# Nanobody swaps against Moorella FlgN

The target was the FlgN protein from Moorella.

Target sequence: MRELADVLRDELAVLQELLAVGRQEQEALMTDDLAGIQAATGRKEELARRLAALEEERQQVMGASPETSVAGAPASRERGRDDDEINRLRDSLRQAVREFQEVNETNRLLARQSLVYVQKMLSLLLPKGVSTGIMDRLV

Starting nanobody, numbered sequentially along the chain: DVQLQASGGGSVQAGGSLRLSCVASQNISSFKVMGWYRQVPGSQRERVALILKGGTVYAGSVEGRFTISRDNAKNSIYLQMNNLKPEDSAVYYCRAEGSDSYWGQGTQVTVSS

All structures and effects described here came from computation, and none was measured in an experiment.

## CDR2 and CDR3

The first mutant combined G54F in CDR2 with R95K in CDR3. The nanobody's Gly54 had no steady contact with the target, while Arg95 formed a salt bridge with FlgN's Glu27 and lay against its Met30. The pair was predicted to improve binding, and it became the working design.

Phe54 settled against the target's Arg112, Gln113 and Val116, whereas Lys95 made no lasting contact. Nearby, the nanobody's Leu50, Leu52 and Lys53 gained packing with FlgN's Thr106, Leu110 and Gln113, respectively. An aromatic ring can cover a valine and the carbon stretches of arginine and glutamine, which may have outweighed the lost salt bridge, though neither swap was tested alone.

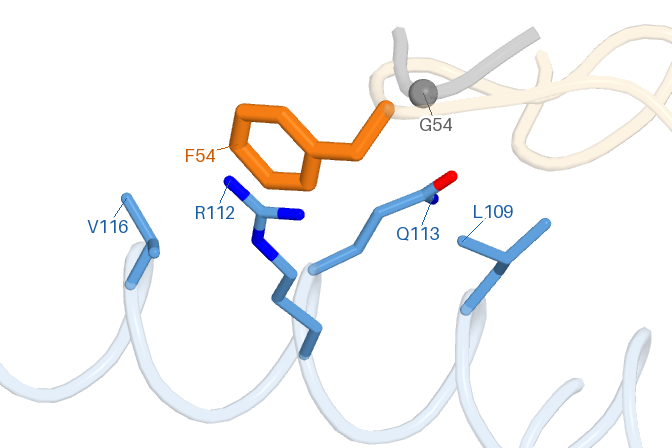
G54F beside FlgN's Leu109, Arg112, Gln113 and Val116, with the old side chain in gray, the new one in orange and target residues in blue. In every panel, a dashed line is a polar contact in that particular model; only those that persist from model to model count as bonds in the text.

Next came V57Y and Y58N, both in CDR2. Val57 had rested on the target's Glu102, Glu105 and Thr106, and Tyr58 had only grazed Glu102. The predicted effect was strongly negative. The mutant could not be placed reliably on FlgN, so there were no new contacts to read. Tyrosine may have been too large for the valine's spot, or removing the ring at 58 may have unsettled the loop.

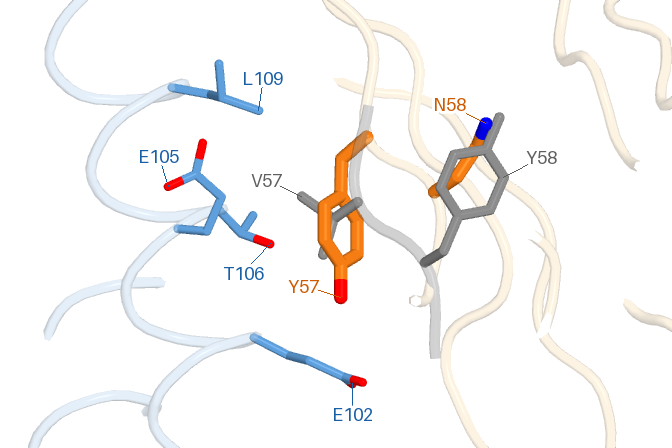
V57Y and Y58N near FlgN's Glu102, Glu105, Thr106 and Leu109.

F54R and E97W replaced the ring covering FlgN's Arg112, Gln113 and Val116, along with a CDR3 glutamate that brushed its Met30. This mutant was expected to be a much weaker binder than the working design.

Trp97 hydrogen-bonded to the target's Glu27 and leaned on Met30, but Arg54 kept only a faint contact with Gln113. In CDR1, Lys32 lost both its packing and its backbone hydrogen bond with FlgN's Met30, and Val33 came away from the target's Leu110. A positive charge beside FlgN's Arg112 was plausibly a poor substitute for the ring, although the bulky tryptophan could also have displaced CDR1.

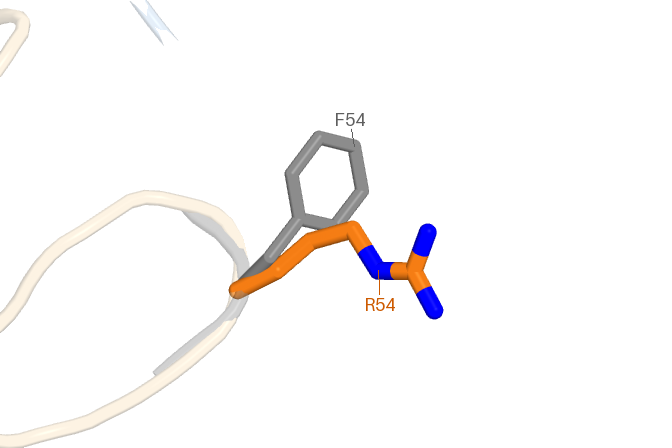
F54R with the old binder laid onto the new pose, where no target residue is close enough to be drawn.

## CDR1 and the CDR2 stretch along FlgN's Leu109

K32S was paired with T56M. Lys32 was richly connected: it hydrogen-bonded to the backbone of FlgN's Leu29 and Met30, formed a salt bridge with Asp32, lay against Met30 and Leu110, and bonded to Gln113 through its own backbone. Thr56 merely skimmed the target's Leu109. These swaps were predicted to diminish binding sharply, and no dependable binding geometry emerged. Serine has neither the reach nor the charge of lysine, making K32S the likelier cause, though T56M could have contributed.

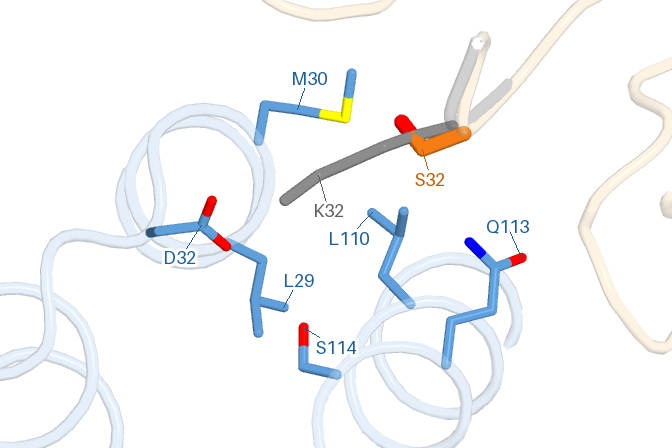
K32S laid onto the earlier design's pose, with FlgN's Leu29, Met30, Asp32, Leu110 and Gln113.

L52F and F54Y enlarged two CDR2 side chains. Leu52 had sat on the target's Leu109 and Leu110, and Phe54 on Arg112, Gln113 and Val116. The combination was predicted to be highly deleterious.

Tyr54 kept the same partners, and Phe52 extended its reach to FlgN's Thr106 and Gln113. However, the nanobody's Lys32 lost its bond to the Met30 backbone, Val33 left the target's Leu110, and Leu50 left Thr106. The larger residue at 52 may have made its contacts at its neighbors' expense.

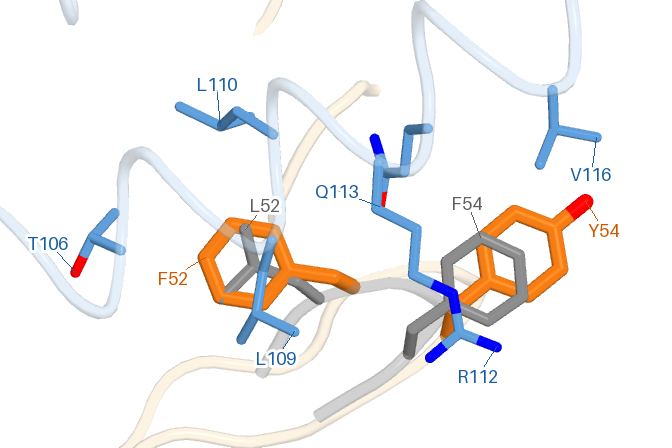
L52F and F54Y against FlgN's Thr106, Leu109, Leu110, Arg112, Gln113 and Val116.

Y58S and A59R changed two residues that each had only a glancing contact with the target's Glu102. Binding was predicted to be severely impaired, and the complex could not be modelled with confidence. Such light contacts did not explain the loss. Tyr58 might have supported the nanobody's own fold, or the long arginine might not have fitted.

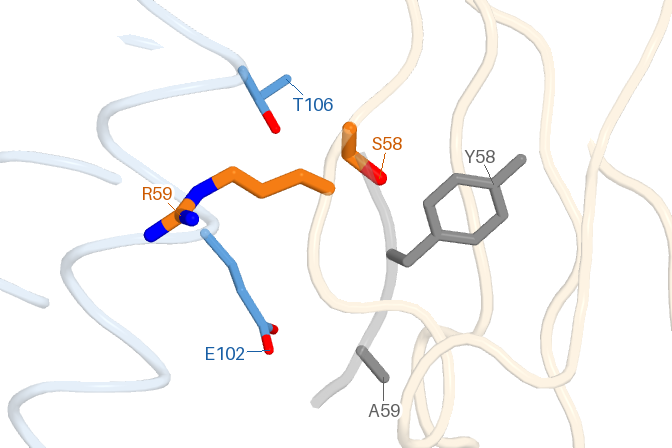
Y58S and A59R laid onto the earlier design's pose, near FlgN's Glu102 and Thr106.

G55R and T56S altered the CDR2 turn, where both original residues lay just within reach of FlgN's Leu109. A far weaker binder was expected from this pair, which gave no trustworthy arrangement on the target. Again the old contacts offered little explanation. Glycine allows backbone angles that other residues resist, so the turn may have depended on it, and the target's Arg108 was also close enough to make added positive charge questionable.

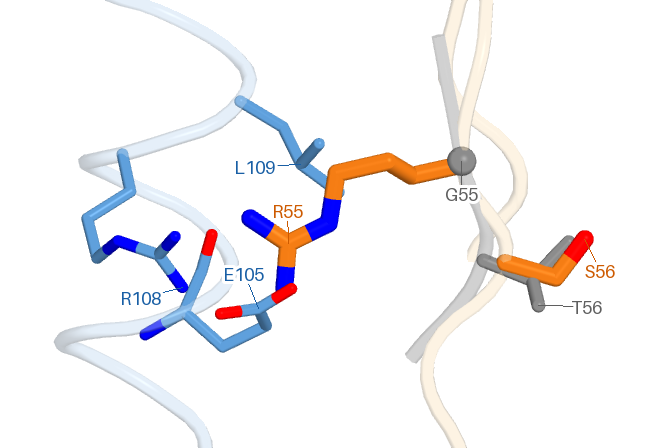
G55R and T56S laid onto the earlier design's pose, beside FlgN's Glu105, Arg108 and Leu109.

With L52S and K53L, the mutant gave up the leucine lying on FlgN's Leu109 and Leu110 and the lysine lying along its Gln113. Lys53 had also hydrogen-bonded to that glutamine through its backbone. The predicted effect was large and negative, with the nanobody's position left uncertain. Leucine at 53 could in principle have kept a backbone bond, so I would first suspect the small, polar serine, which offers little cover for the target's leucines.

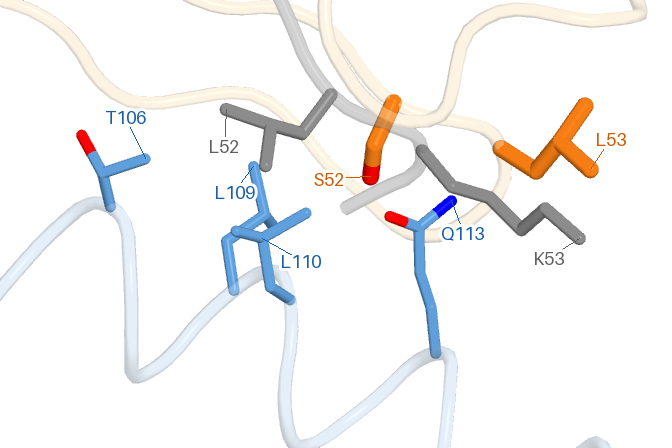
L52S and K53L near FlgN's Thr106, Leu109, Leu110 and Gln113.

## The contacts around FlgN's Leu110 and Gln113

K32R came with F54G. Lys32 had linked the target's Leu29, Met30 and Asp32 to its Leu110 and Gln113, while Phe54 covered Arg112, Gln113 and Val116. Together the swaps were predicted to impair binding greatly, and no convincing complex was found. The starting design had docked with glycine at 54, which cast suspicion on Arg32. Its broad, flat head may not have fitted where lysine's compact amine did, although losing the ring probably hurt as well.

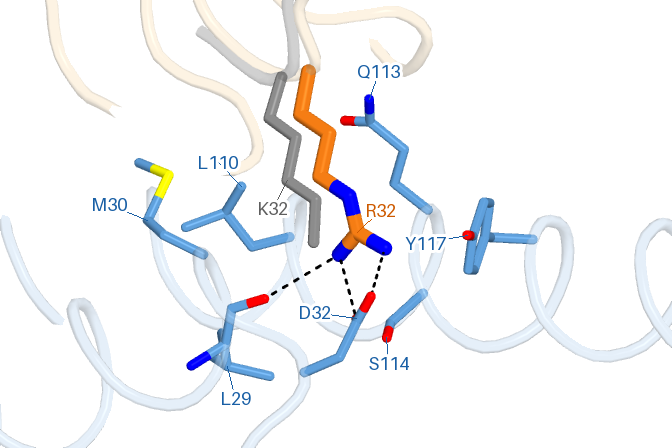
K32R among FlgN's Leu29, Met30, Asp32, Leu110, Gln113 and Tyr117.

Another mutant joined F54R to S99Y. Besides removing the ring from FlgN's Arg112, Gln113 and Val116, it replaced a CDR3 serine that just reached the target's Met30. It was predicted to be a much weaker binder, and its placement remained unresolved. The result fitted the idea that arginine at 54 is unwelcome beside the target's Arg112, but both mutants carrying it also had a new aromatic in CDR3.

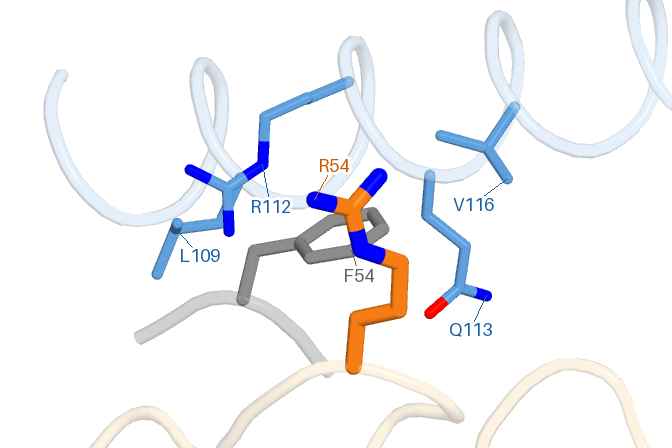
F54R near FlgN's Leu109, Arg112, Gln113 and Val116.

L52F was then tried with F54V, changing the residues over the target's Leu109 and Leu110 and over its Arg112, Gln113 and Val116. The predicted effect was negative, though milder than with L52F and F54Y.

Val54 kept the ring's partners and added a backbone hydrogen bond with FlgN's Arg112, while Phe52 spread onto Thr106. The nanobody's Arg47 and Glu97 gained packing with the target's Glu102 and Met30, respectively. Yet the same links broke as with the earlier Phe52 mutant: Lys32 to FlgN's Met30 backbone, Val33 to Leu110 and Leu50 to Thr106. The smaller valine perhaps left more room to accommodate Phe52.

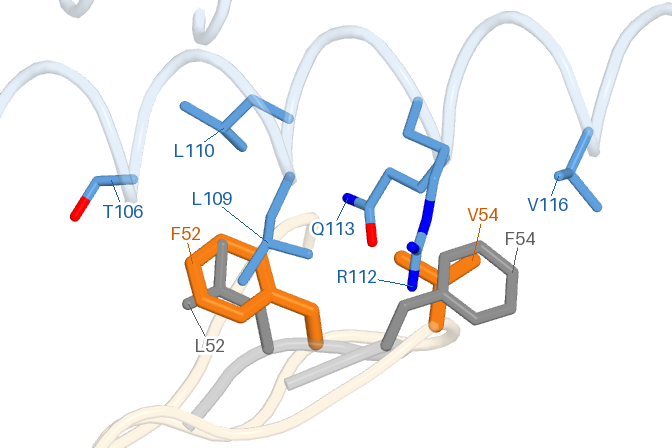
F54V and L52F against FlgN's Thr106, Leu109, Leu110, Arg112, Gln113 and Val116.

In the next mutant, L52F accompanied Y58F. Leu52 had covered FlgN's Leu109 and Leu110, and Tyr58 had lightly met its Glu102. These swaps were predicted to be strongly deleterious.

Phe52 touched the target's Thr106, Leu109, Leu110 and Gln113, Phe58 had no persistent partner, and Glu97 moved against FlgN's Met30. Lys32 lost its bonds to the backbone of both Leu29 and Met30 on the target, and Val33 again lost Leu110. Since CDR1 contacts suffered with every Phe52 mutant, crowding by that ring seemed the best explanation.

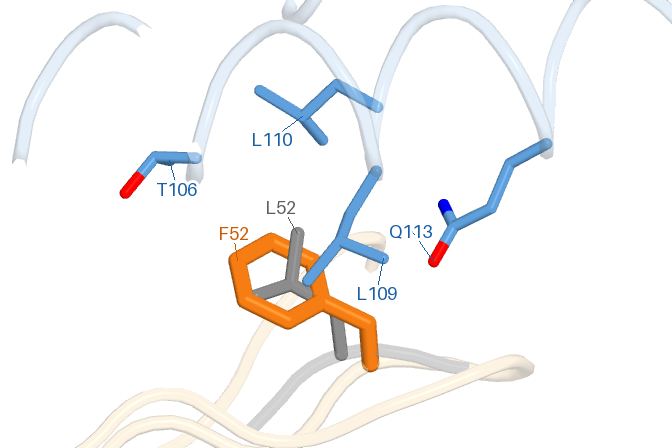
L52F beside FlgN's Thr106, Leu109, Leu110 and Gln113.

L52K and Y58I revisited those positions, with their contacts to the target's Leu109 and Leu110 and, marginally, Glu102. The pair was predicted to diminish binding drastically and yielded no credible docked structure. Burying a charge against leucines is costly, so Lys52 was a plausible cause, though the ring at 58 was removed too.

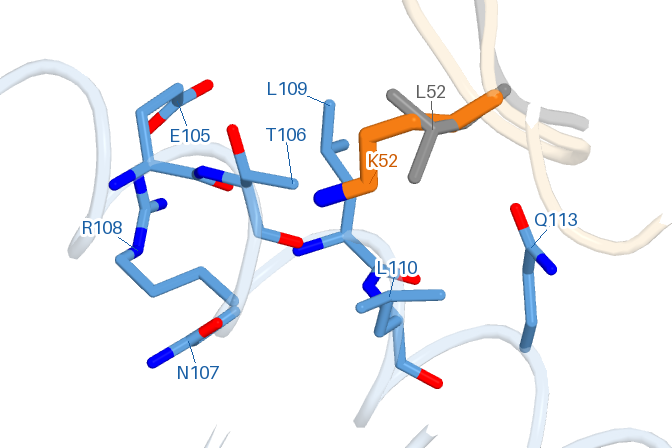
L52K laid onto the earlier design's pose, near FlgN's Thr106, Leu109, Leu110 and Gln113.

## The surface over FlgN's Met30 and Thr106

V33P and V57H replaced one valine touching the target's Met30 and Leu110 and another touching its Glu102, Glu105 and Thr106. The mutant was expected to be a weaker binder than the working design.

The nanobody shifted on FlgN, so that Pro33 met Gln26, Met30 and Thr106, and His57 met Leu109. In the framework, Tyr37 hydrogen-bonded to the target's Glu102, and Gln44 bonded to and lay against its Arg98. Meanwhile Lys32 lost its salt bridge with FlgN's Asp32 and its bonds to the Leu29 and Met30 backbone. The framework gains apparently did not compensate, and either the rigid proline or the larger histidine could have driven the shift.

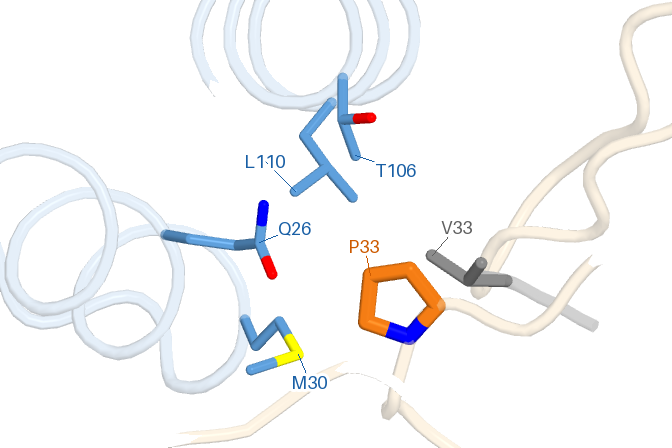
V33P near FlgN's Gln26, Met30, Thr106 and Leu110.

L50R and K53R put arginines where Leu50 had rested on the target's Thr106 and Lys53 had engaged its Gln113. This was predicted to impair binding. Arg53 preserved the lysine's packing and backbone bond, and Glu97 gained contact with FlgN's Met30. Arg50, however, traded Thr106 for a hydrogen bond to the target's Gln26. That exchange of nonpolar packing for a polar contact was the more likely cost.

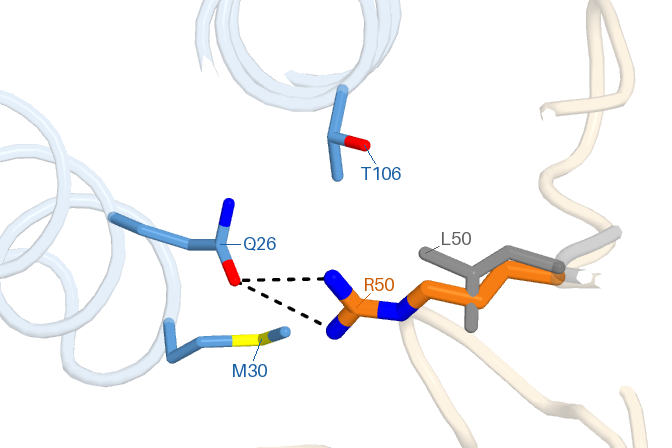
L50R with FlgN's Gln26, Met30 and Thr106.

V33M was combined with G98N. Val33 had touched the target's Met30 and Leu110, and Gly98 in CDR3 sat at the fringe of Met30. The swaps were predicted to boost binding, and both were kept in the working design.

Met33 lay across FlgN's Gln26, Met30 and Thr106, while Asn98 stayed as peripheral as the glycine. Pro33 had reached the same partners, so those contacts alone were not the explanation. Flexible methionine probably filled the space while letting Lys32 keep its polar bonds, although a contribution from Asn98 could not be excluded.

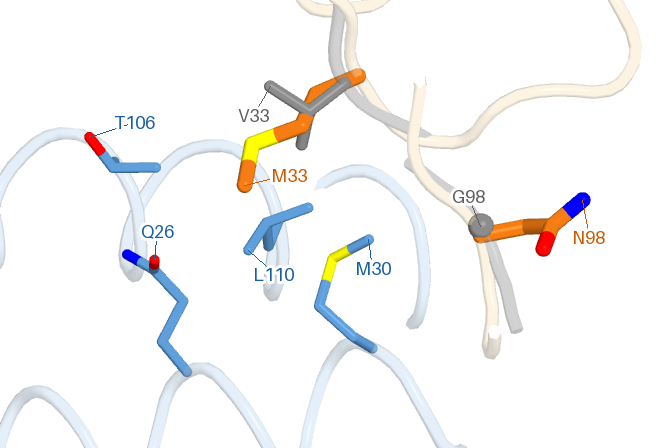
V33M and G98N, with FlgN's Gln26, Met30, Thr106 and Leu110.

## The interface as a whole

The best design carried V33M, G54F, R95K and G98N. It was expected to be a much stronger binder than the starting nanobody, with moderate confidence in the modelled interface.

Final sequence: DVQLQASGGGSVQAGGSLRLSCVASQNISSFKMMGWYRQVPGSQRERVALILKFGTVYAGSVEGRFTISRDNAKNSIYLQMNNLKPEDSAVYYCKAENSDSYWGQGTQVTVSS

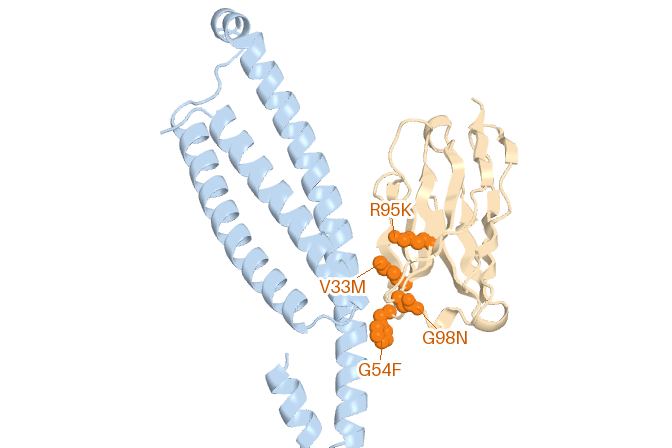
The whole final complex, with FlgN in pale blue, the nanobody in pale orange and side chains that differ from the start as orange spheres.

The predictions favored a lysine at nanobody position 32, bonded to FlgN's Asp32 and the backbone of Leu29 and Met30, with nonpolar side chains covering the adjoining helical surface. That meant flexible Met33 over the target's Gln26, Met30 and Thr106, Leu50 on Thr106, Leu52 on Thr106, Leu109 and Leu110, Phe54 over Arg112, Gln113 and Val116, and compact Val57 by Glu102, Glu105 and Thr106. The nanobody's Arg47 and Gly60 backbone held FlgN's Glu102, and the Lys53 backbone held its Gln113.

Because the swaps came in pairs, the warnings were inferences. The predictions argued against replacing the nanobody's Lys32, putting an aromatic, polar or charged residue at 52, placing arginine at 50 or 54, enlarging Val57, or disturbing Gly55 and Tyr58. Above all, they disfavored new contacts gained at the expense of the bonds made by Lys32.